Mutating a nanobody against a DUF2442 domain-containing protein

The target is a DUF2442 domain-containing protein from Paracoccaceae: MARETVVYSYDHITHLGTISLIPEGQGRYKVMISDENMGSYHSPQAAVYDVANDHLGTTPWNIDLSTLGIPEDLSEWNRKVFAVVKGLRPA

The starting nanobody, numbered sequentially along its chain: QVQLVESGGGSVQAGGSLRLSCAASGSISSNDLMAWFRQAPGKGREGVAVIGGLTAYSDAVKGRFTISQDNAKNTLYLQMNSLKPEDTAMYYCAAVLGLTDYEITSDDDYYKYWGQGTQVTVSS

This is the structural model for those sequences.
């Protein structure tokens, strides 16, 4: 049977805009805020932790992200299909 | 319409390396799905590597081959390391242009544009 793998992205909507966790291969994720790449993480859980606790350094919104009530639990983020990989192994 | 032209094939001893290039004569956007396929004599055509939003590889080449793209040059690459005699095949570049579909696939029916192929021969 053909192999099929679903790869997900995640986002969280705030009153300032959307924070996105975008796959970039090998299980890694980048954090995007206002089209700016805030860093690369070995897992989406690691990314969420840093986002929720304002561990990104200077961001385009220039506020303390920990004041926004961003969930530390990835299951509370919006999950979307980023890619379906058929017959191949995702990198 | 796009024309795809492969280059960089040749003969090499087992364990060697080659880099294949695929030049596109038309416009290629970041939303396009690009792939390398290969076909050995008497065998079916098989997907080797695909690049779109992510990269993906066949089991046979993962860890040894790397697909990449240079948007400025409209060029797709396949870096082939640790080559084995089993990698001997005609290698084809393929593309689907203008897709917004998130599917990354080794199904060759998905691909609309194809190059003429470049031969890779790996001797033991």
């Amino acid at each position: 049977m053909a192999r099929e793998t679903v790869v997900y992205s995640y986002d969280h909507i705030t009153h300032l805009g959307t924070i996105s966790l975008i796959p970039e291969g090998q299980g890694r994720y980048k954090v995007m805020i206002s089209d700016e790449n805030m860093g690369s993480y070995h897992s989406p859980q690691a990314a969420v932790y840093d986002v929720a606790n304002d561990h990104l350094g200077t961001t385009p919104w220039n506020i303390d992200l920990s004041t926004l009530g961003i969930p530390e639990d990835l299951s509370e983020w919006n999950r979307k299909v980023f890619a379906v990989v058929k017959g191949l192994r995702p990198a | 319409q796009v024309q795809l032209v492969e280059s960089g094939g040749g003969s090499v001893q087992a364990g060697g390396s080659l880099r294949l290039s695929c030049a596109a004569s038309g416009s290629i956007s970041s939303n396009d799905l690009m792939a390398w396929f290969r076909q050995a004599p008497g065998k079916g055509r098989e997907g080797v590597a695909v690049i779109g939003g992510l990269t993906a590889y066949s089991d046979a080449v993962k860890g040894r081959f790397t697909i990449s793209q240079d948007n400025a040059k409209n060029t797709l690459y396949l870096q082939m390391n640790s080559l084995k005699p089993e990698d001997t095949a005609m290698y084809y570049c393929a593309a689907v242009l203008g897709l917004t579909d998130y599917e990354i696939t080794s199904d060759d029916d998905y691909y609309k544009y194809w190059g003429q192929g470049t031969q890779v021969t790996v001797s033991s």

All structures and binding effects here are computed, and none has been tested experimentally.

1. Problem: In the nanobody's CDR2 loop, Tyr57 lies against target Ala91 and makes a backbone hydrogen bond with Arg89. In CDR3, Thr105 grazes target Lys86 and Leu88. What do Y57Q and T105M do? Solution: Computed binding goes down sharply, and the mutant has no reliable pose. The lost ring or the longer methionine could be responsible. The starting sequence remains the working design.

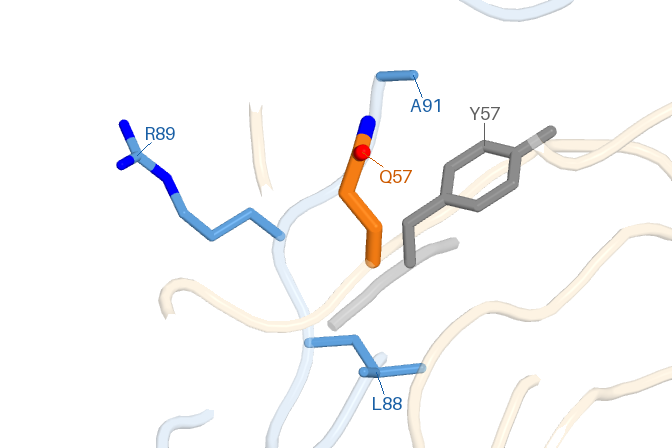
Y57Q beside target Leu88, Arg89 and Ala91, with the old side chain gray, the new one orange and the target blue. These views use one predicted model apiece and draw its polar contacts as dashes; a bond that most other predictions lack is treated as absent in the text.

2. Problem: Binder Asp59 forms salt bridges with target Arg3 and Arg89. How does D59E fare alongside Y57M, which replaces the ring against Ala91? Solution: The mutant is far inferior by the predicted score and cannot be placed confidently. Glutamate keeps the charge, so its extra length or the missing tyrosine may be at fault.

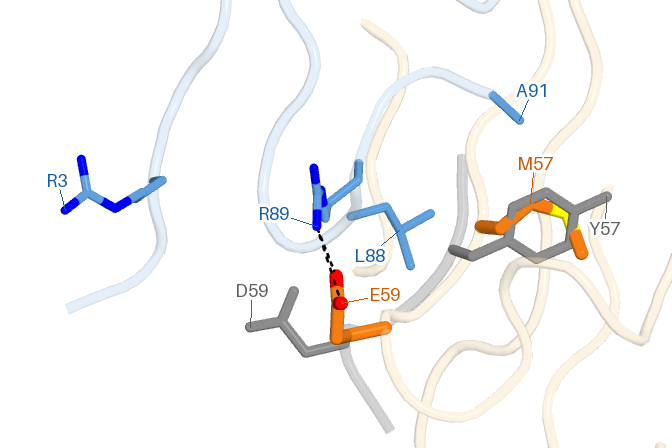
Y57M and D59E near target Arg3, Arg89 and Ala91.

3. Problem: Binder Thr55 pairs its backbone with target Ala91, while Ser58 brushes Leu88. What follows from T55G and S58V? Solution: Predicted binding drops steeply, leaving no dependable pose. Glycine can still make backbone bonds, but its flexibility may loosen CDR2, and valine may fit poorly where a small polar residue sat.

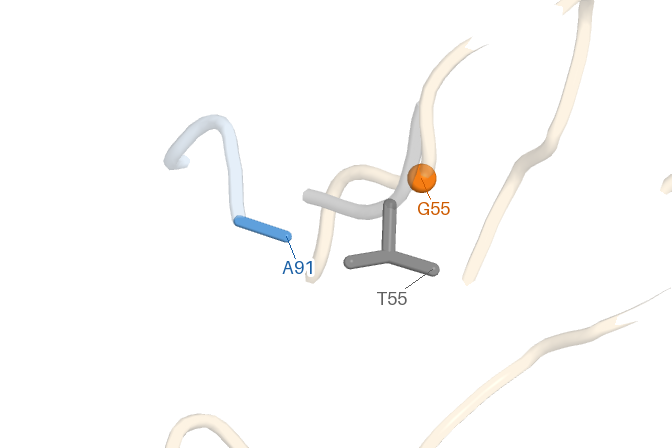
T55G beside target Ala91.

4. Problem: What if Y57M, at the Ala91 contact, comes with D59G, removing the acid that pairs with target Arg3 and Arg89? Solution: Computed binding goes down, though less than with D59E, and the pose is uncertain. Glycine cannot form salt bridges, but both mutants share Met57, so the cost cannot be assigned to position 59 alone.

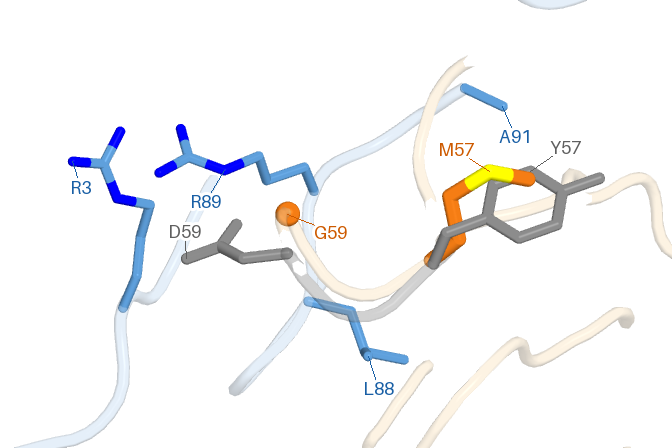
Y57M and D59G near target Arg3, Arg89 and Ala91.

5. Problem: Binder Ala56 rests on target Leu88, which Ser58 only skims. How do the aromatic mutations A56W and S58Y perform? Solution: By the computed score they are far inferior, and no convincing complex emerges. Two large rings probably need more room than this small-residue contact offers.

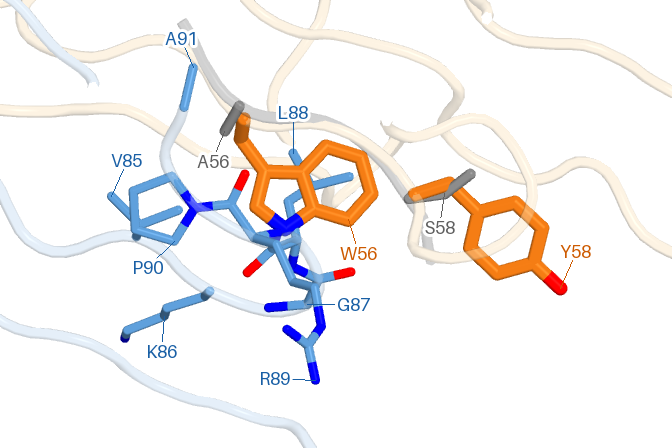
A56W and S58Y, overlaid on the earlier pose, along target Val85 to Ala91.

6. Problem: Binder Leu54 nestles among target Val7, Pro23, Glu24 and Phe82, and Tyr102 makes a backbone hydrogen bond with Val84. What happens with L54S and Y102M? Solution: Modelled binding falls a long way, with no trustworthy pose. Serine is probably too small and polar for that largely hydrophobic patch, although Met102 may contribute.

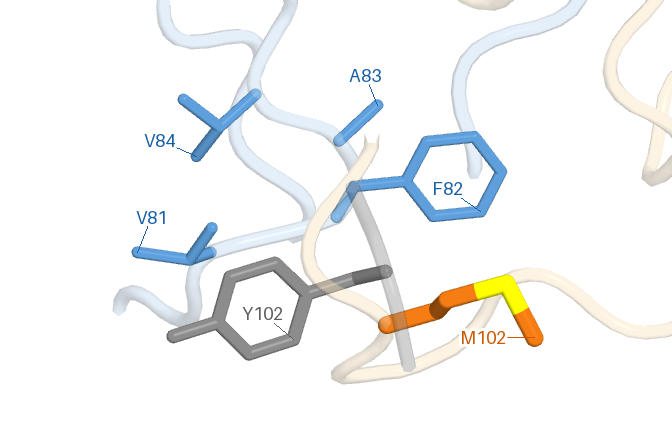
Y102M beside target Val81 to Val84.

7. Problem: Binder Tyr57 and Tyr102 bond to the backbones of target Arg89 and Val84, respectively. What comes of Y57Q with Y102R? Solution: Computed binding holds about level, and the working design stays. Both backbone bonds survive, and Arg102 adds packing on Phe82 and Ala83 and a hydrogen bond to the Phe82 backbone. Lost are the packing of position 57 on Ala91, that of binder Ile104 on Ala83, and the bond from binder Lys62 to Pro90. Either arginine offsets these losses, or Gln57 costs little and T105M was the main trouble in the first mutant.

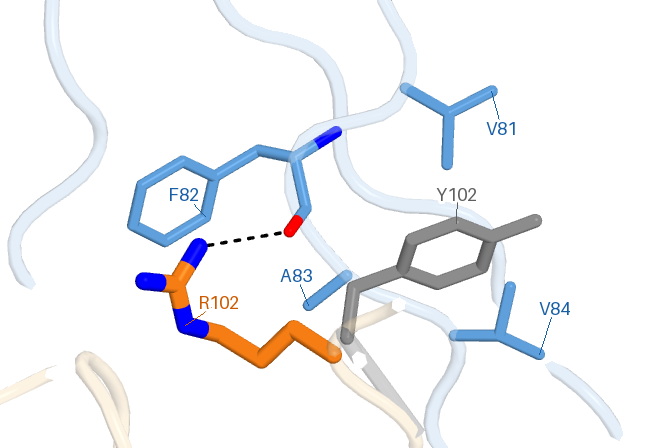
Y102R beside target Val81 to Val84.

8. Problem: Neither Leu33 in CDR1 nor Asp101 in CDR3 touches the target steadily. What do L33I and D101N change? Solution: Computed binding goes up, and this mutant becomes the working design. Ile33 still has no steady contact, and Asn101 just reaches target Val81 and Phe82. Binder Tyr102 now packs on Phe82 and Ser106 bonds to the Gly87 backbone, while the Asp59 bridge to Arg3 and the Ile104 contact with Ala83 disappear. Removing a charge near hydrophobic residues may help CDR3 settle, but the two mutations cannot be separated.

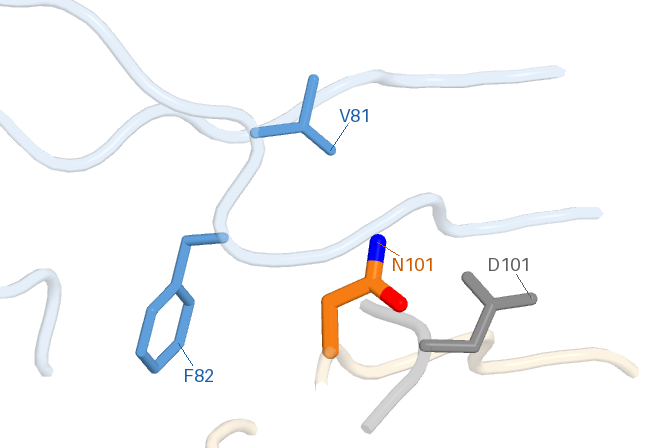
D101N near target Val81 and Phe82, with the previous binder overlaid on the new pose.

9. Problem: Binder Leu54 fills the patch around target Val7, Pro23 and Phe82, and Tyr57 covers Ala91. What is the effect of L54A and Y57F? Solution: The mutant is greatly inferior by the predicted score and lacks a credible pose. Phenylalanine keeps the ring, so suspicion falls on shortening Leu54, in line with the L54S mutant.

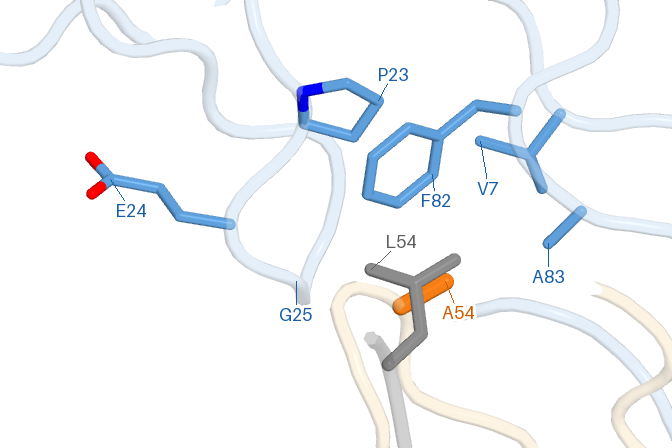
L54A among target Val7, Pro23, Glu24 and Phe82.

10. Problem: Binder Tyr102 now packs on target Phe82 and Ala83, with backbone bonds to Phe82 and Val84. Ile104 lies on Val85, with backbone bonds to Val84 and Lys86. How do Y102F and I104L compare? Solution: The mutant is superior by the computed score, so both mutations join the working design. Phe102 and Leu104 keep these contacts except the bond to Phe82. Leucine may fit Val85 more comfortably, but the contacts do not explain the gain.

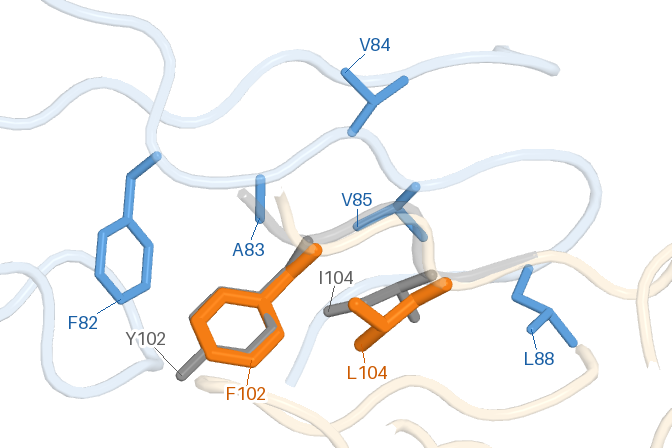
I104L and Y102F along target Phe82 to Val85 and Leu88.

11. Problem: Binder Val50 leans on target Leu88, and Asn101 glances off Val81. What results from V50D and N101G? Solution: Predicted binding goes far down, and the placement is unreliable. A charge against leucine is probably costly, and glycine may also slacken CDR3.

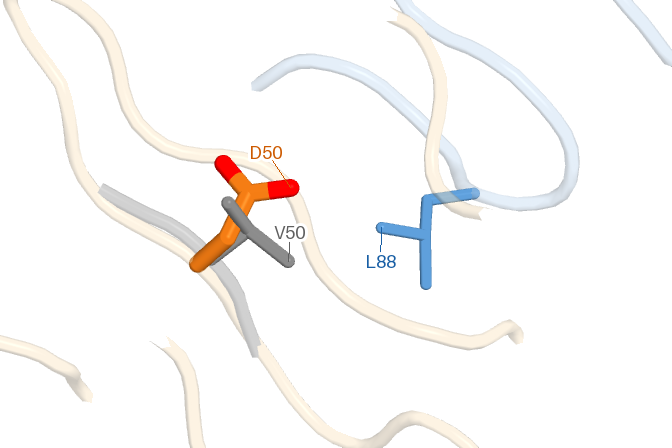
V50D, overlaid on the earlier pose, beside target Leu88.

12. Problem: Binder Tyr57 and Leu104 cover target Ala91 and Val85, respectively. What happens when Y57T and L104A shrink both? Solution: Computed binding declines heavily, without a well-defined pose. Backbone bonds remain chemically possible, so lost side-chain packing is a plausible cause.

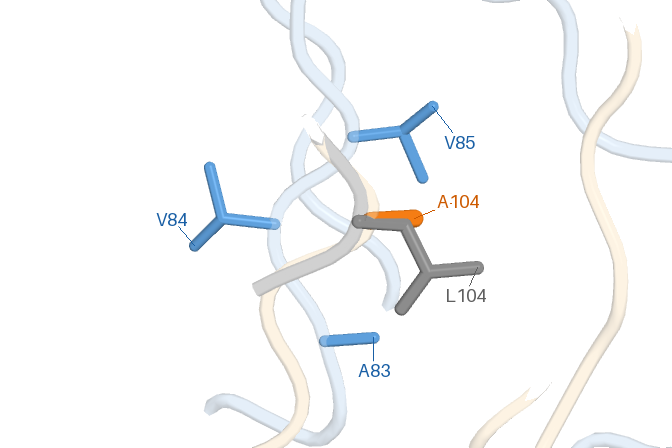
L104A beside target Ala83, Val84 and Val85.

13. Problem: Binder Asp59 pairs with target Arg89, and Leu104 sits on Val85. How does D59E do with L104R? Solution: This mutant is much inferior by the modelled score, and its position is unresolved. Arginine would put a positive charge near Val85 and Lys86, a likely mismatch, though Glu59 may share the blame.

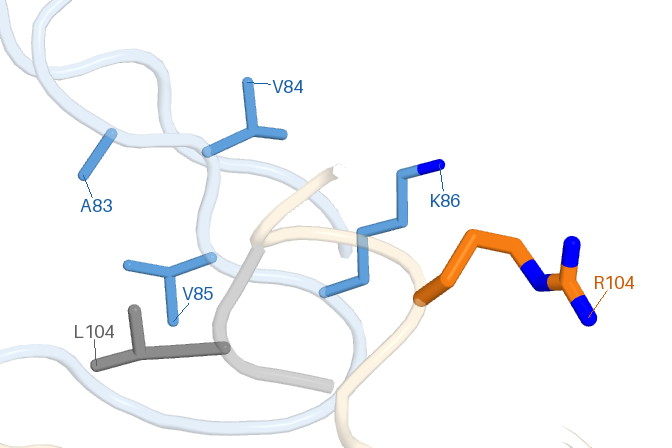
L104R, overlaid on the earlier pose, along target Ala83 to Lys86.

14. Problem: Binder Gly53 hardly touches target Phe82, while Leu104 packs on Val85. What about G53A and L104E? Solution: Computed binding goes down substantially, although the mutant keeps a pose. Glu104 retains the backbone bonds and the Val85 contact, and Ala53 packs on Phe82, which binder Phe102 no longer does. An acid on a hydrophobic surface may be costly, or alanine may displace the ring.

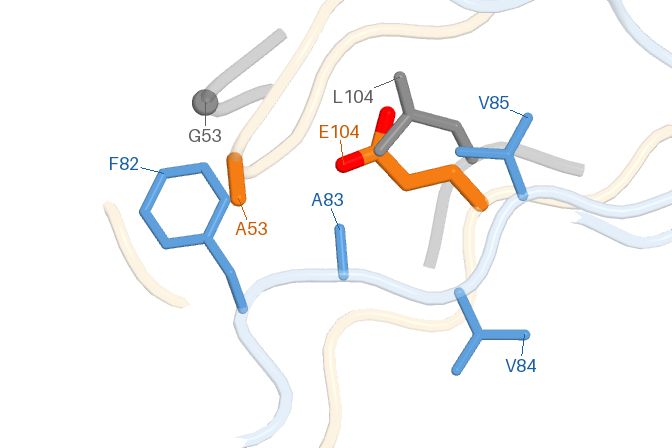
L104E and G53A near target Phe82 to Val85.

15. Problem: Binder Thr55 bonds to the backbone of target Ala91, and Phe102 lies over Phe82 and Ala83. What do T55S and the reversion F102Y bring? Solution: Predicted binding is essentially unchanged, and the working design stands. Both residues keep their contacts. The hydroxyl at 102 seems to matter little, hinting that I104L supplied the earlier gain, though T55S clouds the comparison.

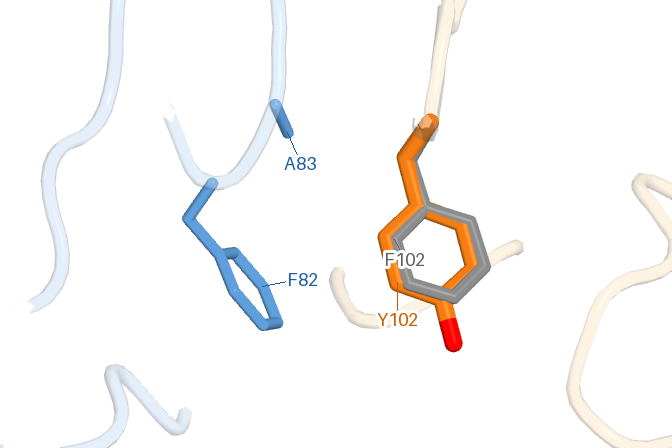
F102Y beside target Phe82 and Ala83.

16. Problem: Binder Ala56 touches target Leu88, and Thr105 lies at the fringe of Lys86 and Leu88. How do A56I and T105E fare? Solution: Computed binding goes down a great deal, with no secure pose. Isoleucine may crowd Leu88, as suspected for tryptophan, or position 105 may dislike longer side chains.

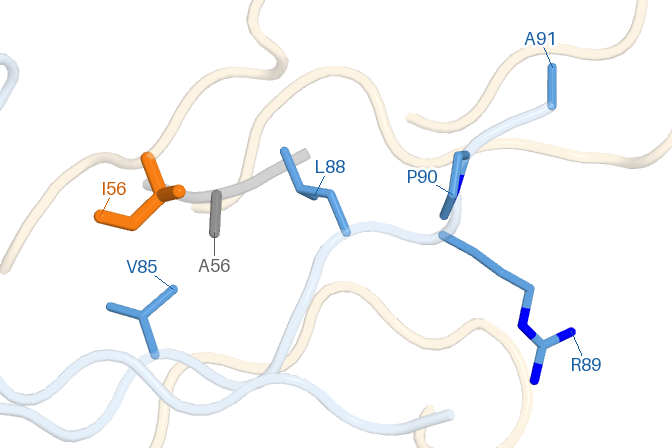
A56I near target Val85 and Leu88 to Ala91.

The best design carries L33I, D101N, Y102F and I104L. It is far superior to the start by the computed score, with a moderately confident interface: QVQLVESGGGSVQAGGSLRLSCAASGSISSNDIMAWFRQAPGKGREGVAVIGGLTAYSDAVKGRFTISQDNAKNTLYLQMNSLKPEDTAMYYCAAVLGLTNFELTSDDDYYKYWGQGTQVTVSS

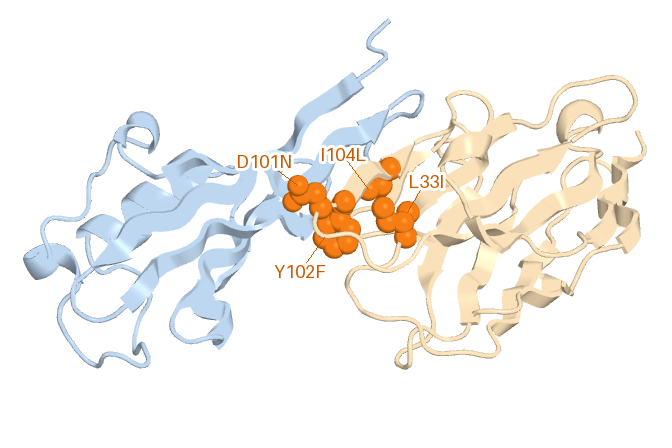
The final complex, with the target pale blue, the binder pale orange and the mutated side chains as orange spheres.

The predictions favor a binder that follows the target's C-terminal stretch through backbone hydrogen bonds: binder positions 102, 104 and 106 with target Val84, Lys86 and Gly87, and positions 55 and 57 with Ala91 and Arg89. Around these they favor leucine at 54 for the Val7, Pro23 and Phe82 patch, leucine at 104 for Val85, and small nonpolar Val50 and Ala56 for Leu88. Position 102 takes either aromatic ring tested, and perhaps arginine, with neutral asparagine beside it. Binder Asp59 and Glu103 complement target Arg89 and Lys86, and tyrosine is the safest choice at 57.

The predictions disfavor shrinking 54 or 104, charging 50 or 104, and enlarging 56, 58 or 105. Because every mutant carries two mutations, each of these preferences remains an inference.